Designing a minibinder for a lanthionine synthetase C-like protein

The target is a lanthionine synthetase C-like protein from Echinicola, possibly a single domain of it.

Target sequence: MINYLHLNFYFSDHLGLIDGKSSTVIYFSVIKNEFYSEEISFLFLEELLGQINQGVSLNYGNGMAGIGSLINYLHQKDLLAESPFELFSVPEDTLLKVLFGARCHEITLSQGLPGIGMYFLFRLKDKGLPEDSFQAMRYKEAIIATIDQLDHLLKTKSTGELDQYDLSIWHGWSGIYLYLLQVGQLGYIKERILGMAHQIRQMMIGRYLKSIS

Starting binder sequence: SLFLFLFFFGFFLDFLKEEDEELYEEASDEFSDVLSDSDDDDIEEKLKKVFKKYFIIFIIKEEKQ

All structures and binding outcomes here are computed predictions, with no measurements behind them.

What does Leu4Phe do in the binder's first helix? Result: it is predicted to strengthen binding and gives the current lead. Leucine rests against the target's Tyr60 and Trp170; phenylalanine keeps both and reaches Gly66, Ser69 and Leu70 as the binder repositions. The larger ring probably fills more of this largely nonpolar surface.

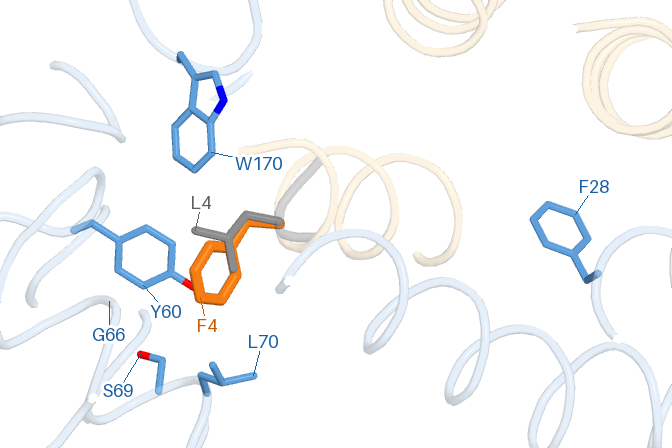
Leu4Phe near target Tyr60, Leu70 and Trp170, with the old side chain gray, the new one orange and target residues blue. Each close-up shows one of several predicted models, with close polar atoms joined by dashes; the text follows the consensus of the predictions, so the two can differ.

How does Ile59Tyr fare in the third helix? Result: a large predicted loss, so the swap is dropped. Isoleucine nestles among the target's Tyr177, Arg201, Met204 and Ile205, whereas the tyrosine variant cannot be placed reliably. A rigid ring may be too bulky here.

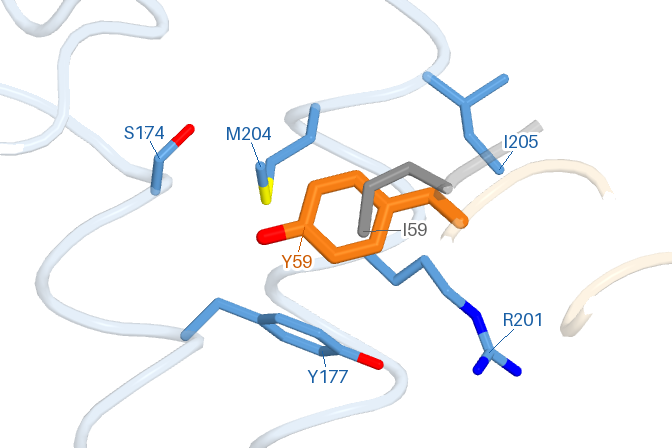
Ile59Tyr with target Tyr177, Arg201, Met204 and Ile205.

What about Lys52Val, in the same helix? Result: the swap is predicted to improve binding and joins the current lead. Lysine only grazes the target's Leu167, while valine sits against it, plausibly a better match for a greasy neighbor than a charged chain. The binder also resettles, bringing its Phe3 to target Tyr27 and its Phe8 to target Trp170.

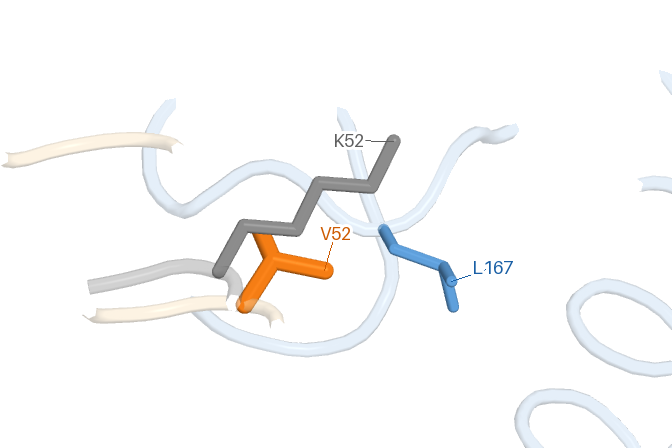
Lys52Val beside target Leu167.

The next round spans the first and third helices: what follows from Phe11Leu + Phe55Met + Ile59Val? Result: a predicted gain, and all three are kept. Leu11 retains the target's Gln182 but trades Leu178, Leu181 and Gln185 for Phe122. Met55 holds target Ser174, Tyr177 and Leu178 while releasing Met204, and Val59 keeps isoleucine's partners. Smaller side chains may let the helices seat differently, as binder Phe58 now meets target Tyr177, but no swap can be credited alone.

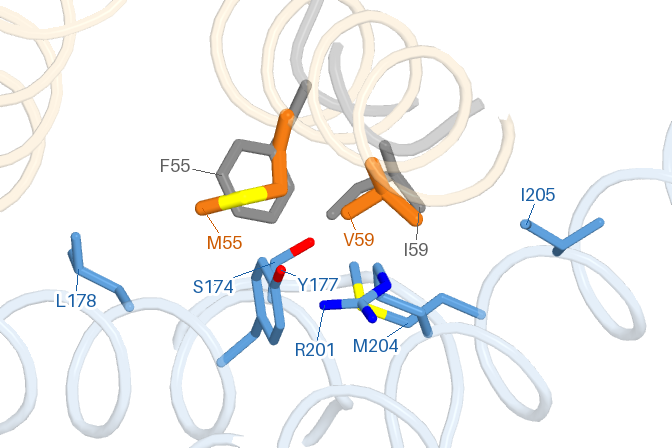
Ile59Val and Phe55Met with target Ser174, Tyr177, Leu178 and Ile205.

Does Phe51Tyr, in the third helix, make a difference? Result: predicted binding is essentially unchanged, and Phe51 stays. Both rings touch the target's Ile169 and Ser174. Tyrosine adds a hydrogen bond to the Ser174 backbone but loses target Leu178, changes that may cancel.

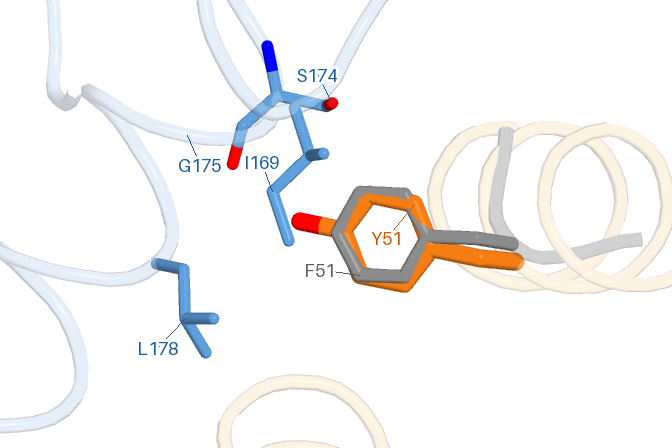
Phe51Tyr with target Ile169, Ser174 and Leu178.

What happens with Asp40Gly, in a binder loop? Result: no real change is predicted, so the current lead stands. Aspartate merely brushes the target's His14 and glycine finds no lasting partner, suggesting that this position contributes little.

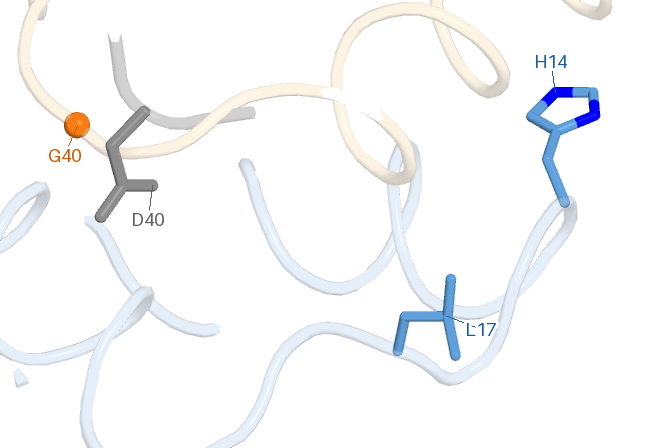
Asp40Gly near target His14 and Leu17.

Where does Phe3Met + Val59Trp + Glu62Asp take the design? Result: the set is predicted to impair binding severely and is discarded. In the current lead, Phe3 meets the target's Ile26 and Tyr73, while Val59 and Glu62 both adjoin its Arg201. The variant has no dependable bound arrangement. Tryptophan at 59 is a suspect, given the earlier tyrosine, though it is not tested alone.

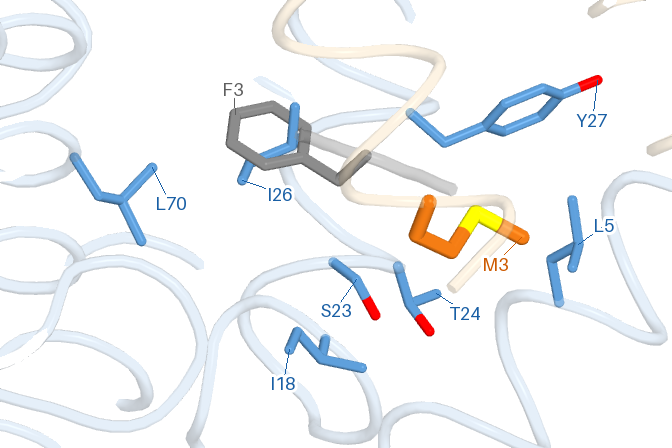
Phe3Met with target Ile26, Tyr27 and Leu70.

How about Phe8Met + Phe51Ile + Glu62Leu, across the first and third helices? Result: binding is predicted to weaken, and none is kept. Met8 loses the target's Met118 and Ile169, and Ile51 loses its Ser174 and Leu178. Leu62 stays by target Arg201 but has no charge to complement it. Removing two broad rings probably thins the hydrophobic core of the interface, although the effects cannot be separated.

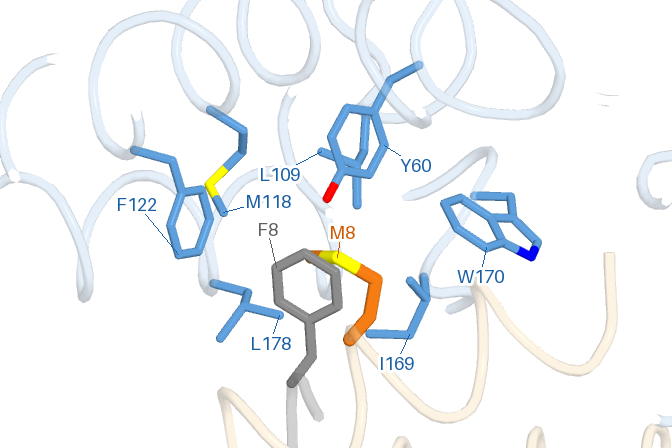
Phe8Met with target Leu109, Met118, Ile169 and Trp170.

What comes of Phe3Trp + Phe7Tyr + Met55Glu, in the same two helices? Result: a steep predicted loss, leaving the current lead in place. Trp3 adds the target's Val30, and Tyr7 keeps its Tyr73 and Phe122. Glu55 hydrogen-bonds to target Ser174 but loses Leu178, and binder Leu11, Phe12 and Phe51 also give up contacts. Putting a charge into a mostly nonpolar patch may be costly, though the altered rings could share the blame.

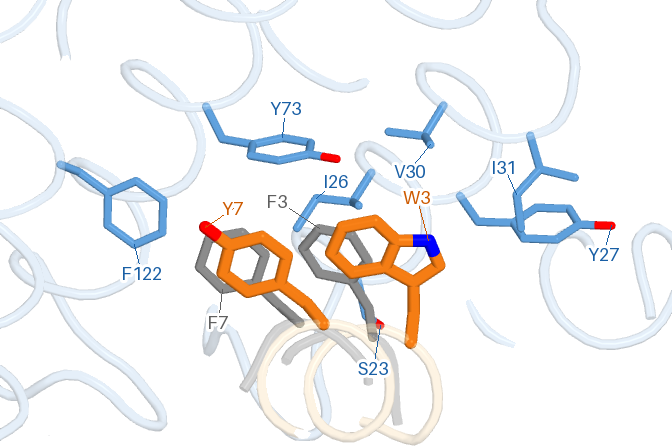
Phe3Trp and Phe7Tyr with target Ile26, Val30, Tyr73 and Phe122.

Does Phe15Tyr, in the first helix, matter? Result: predicted binding holds level, and the swap is not adopted. Either ring lies against the target's Leu181 and Gln185, and the added hydroxyl gains no evident partner.

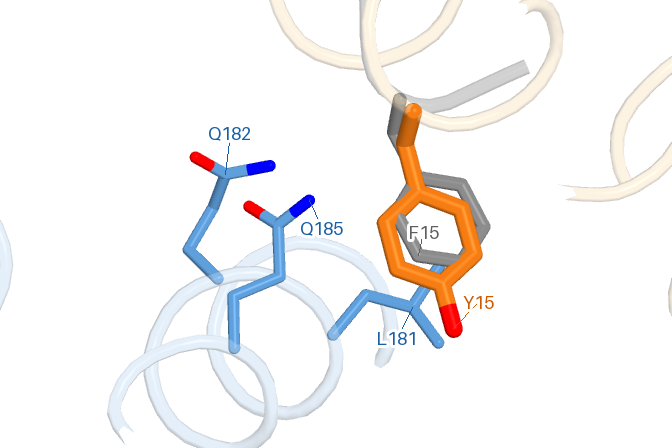
Phe15Tyr with target Leu181, Gln182 and Gln185.

What does Met55Ala do in the third helix? Result: it is predicted to diminish binding, so methionine remains. Methionine covers the target's Ser174, Tyr177 and Leu178, whereas alanine only skims its Ser174 and Met204. Binder Phe58 also slips off target Leu181. A lone methyl group seems too short to fill this space.

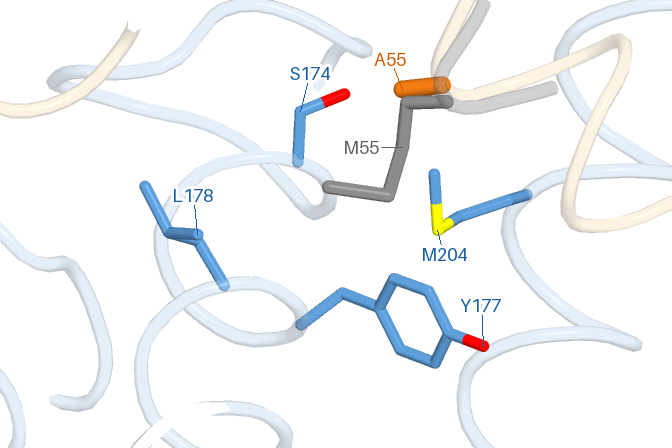
Met55Ala with target Ser174, Tyr177, Leu178 and Met204.

And Phe31Leu, in the second helix? Result: the prediction hardly moves, and Phe31 stays. Phenylalanine touches the target's His6 while leucine makes no persistent contact, so that interaction appears dispensable.

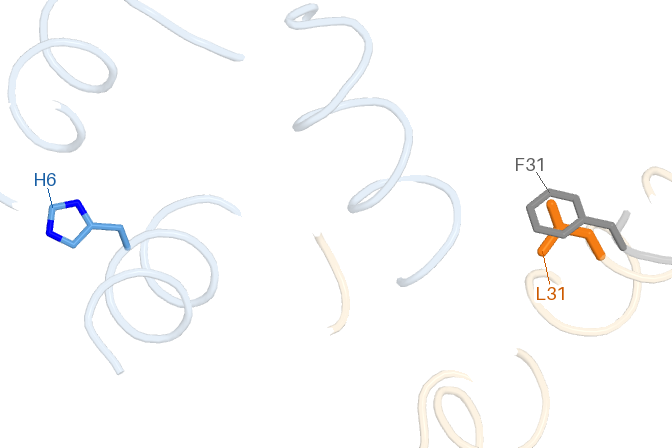
Phe31Leu near target His6.

What is the effect of Phe7Val + Ile56Lys + Phe58Gln, in the first and third helices? Result: the trio is predicted to weaken binding greatly and is set aside. Phe7 had met the target's Tyr73 and Phe122, Ile56 its Leu167, Met204 and Tyr208, and Phe58 its Tyr177 and Leu181. Now no trustworthy placement emerges. Shrinking one hydrophobic anchor while making two others charged or polar probably removes too much at once.

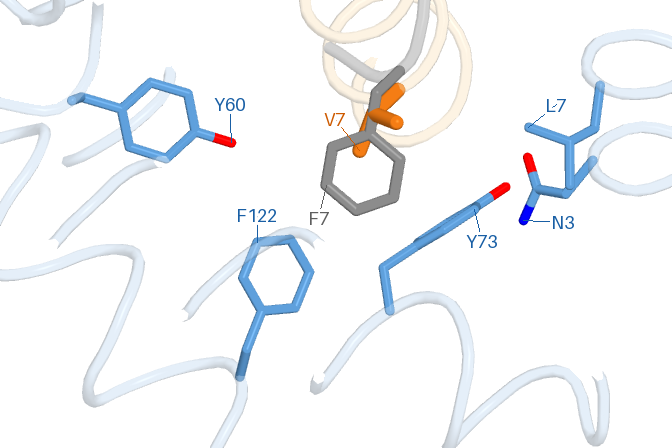
Phe7Val with target Tyr60, Tyr73 and Phe122.

How does the binder respond to Ser1Met + Gly10His + Met55Tyr, at its tip and in the first and third helices? Result: a large predicted loss, and nothing carries forward. New contacts do form: Met1 meets the target's Asn62 and Trp170, His10 hydrogen-bonds to its Tyr27 and Tyr73, and Tyr55 bonds to its backbone at Ser174 and Leu178. Yet binder Phe3, Phe4 and Phe7 lose target Tyr73, Tyr60 and Phe122, respectively. The added bulk may push the first helix off its aromatic partners.

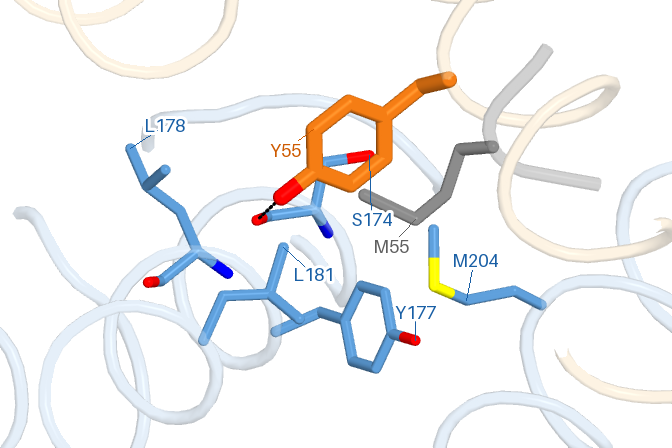
Met55Tyr with target Ser174, Tyr177, Leu178 and Met204.

What does Phe15Thr + Phe31Tyr + Asp40His bring to the first two helices and a loop? Result: predicted binding is about the same, so the current lead is retained. Thr15 exchanges ring contacts for hydrogen bonds to the target's Gln182 and Gln185, Tyr31 bonds to its His6, and His40 has no stable partner. Such bonds may do little more than replace those made with water.

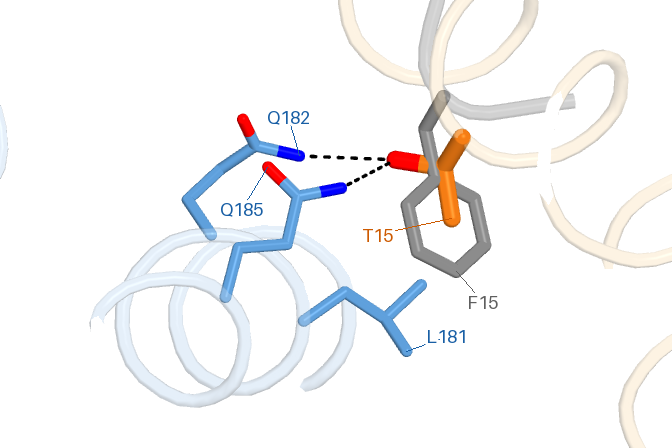
Phe15Thr with target Leu181, Gln182 and Gln185.

What about Leu6Trp + Glu18Ser + Phe31Tyr, in the first two helices? Result: the combination is predicted to impair binding and is left behind. Position 6 exchanges faint contact with the target's Asn3 and Leu7 for faint contact with its Ile31. Position 18 stays marginal to target Gln185, and Tyr31 loses target His6. These small changes do not clearly explain the outcome.

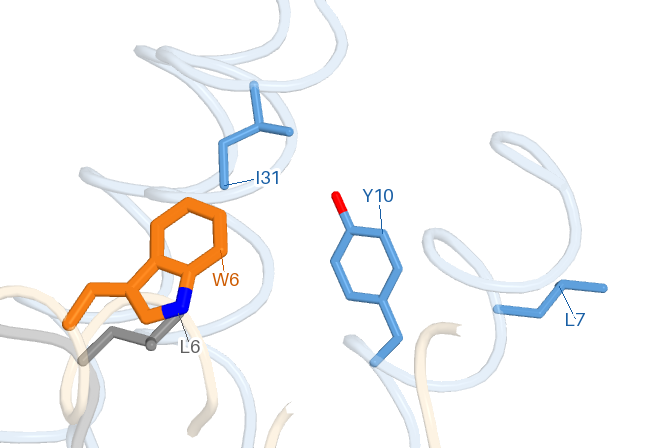
Leu6Trp near target Leu7, Tyr10 and Ile31.

What happens when the first helix takes Leu2Pro + Phe4Leu + Phe8Tyr? Result: the set is predicted to boost binding and becomes the current lead. Tyr8 retains most of phenylalanine's partners and hydrogen-bonds to the backbone of the target's Gly61. Leu4 leaves target Tyr60 and Trp170 for Asn62, Gly66, Ile67 and Leu70, while Pro2 gives up target Leu17 and makes only glancing contacts. The swaps may seat the helix better together. Since this reverses the first round's swap, the preferred residue at 4 seems to depend on its neighbors.

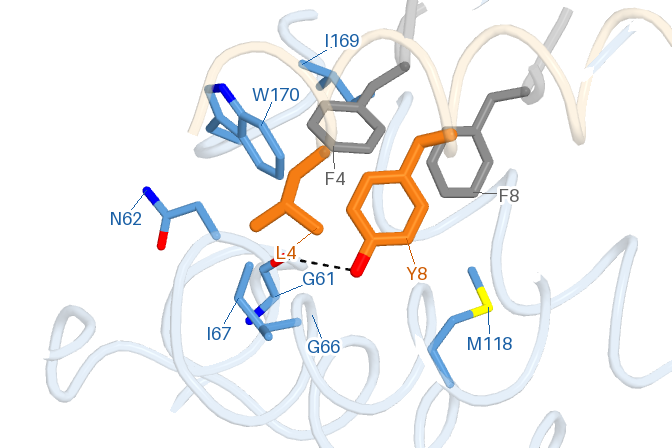
Phe8Tyr and Phe4Leu with target Gly61, Asn62, Ile67 and Trp170.

How does Phe7Trp fare in that helix? Result: a predicted loss, so Phe7 stays. Tryptophan keeps the target's Tyr73 and Phe122 but loses its Ser69 and Leu70, and binder Leu4 comes away from target Ile67 and Leu70. The larger ring probably disturbs the fit of the helix.

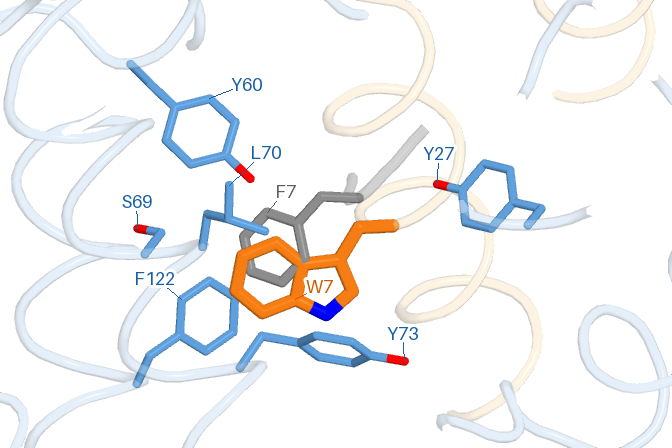
Phe7Trp with target Ser69, Leu70, Tyr73 and Phe122.

The best design overall comes from the Leu2Pro + Phe4Leu + Phe8Tyr round. It differs from the start by Leu2Pro + Phe8Tyr + Phe11Leu + Lys52Val + Phe55Met + Ile59Val, and is predicted to bind far more strongly, through a confidently modelled interface.

Final binder sequence: SPFLFLFYFGLFLDFLKEEDEELYEEASDEFSDVLSDSDDDDIEEKLKKVFVKYMIIFVIKEEKQ

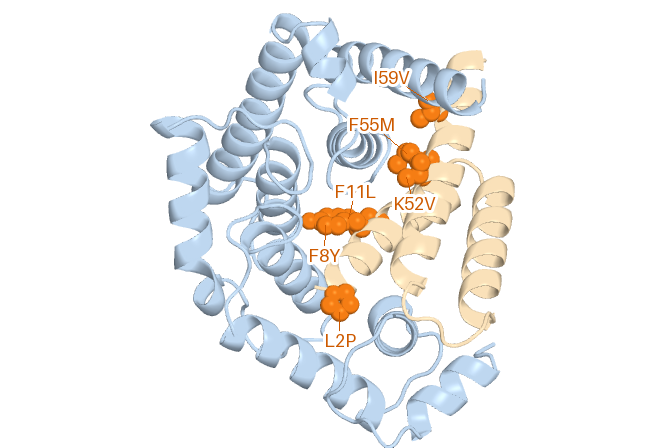
The final complex, with the target pale blue, the binder pale orange and side chains that differ from the start as orange spheres.

For this target, the predictions favor a broad hydrophobic interface carried by the binder's first and third helices. In the first, they favor phenylalanine at 7 against target Tyr73 and Phe122, and a ring at 8 among target Leu109, Met118, Ile169 and Trp170, where tyrosine can also bond to the Gly61 backbone. Nonpolar residues at binder positions 3, 4, 11 and 12 surround these anchors.

In the third helix, they favor a ring at 51 by target Ile169, valine at 52 against target Leu167, a sizeable nonpolar chain such as methionine at 55, hydrophobic residues at 56 and 58, and a compact branched chain at 59. Binder Glu63 adds a salt bridge to target Arg201, while binder positions 15, 31 and 40 appear more forgiving.

The predictions argue against large rings at 59, tryptophan at 7 and alanine at 55, and, less certainly because those swaps come in groups, against charges at 55 or 56. Extra hydrogen bonds bring no predicted gain in the rounds where hydrophobic anchors lose their hold.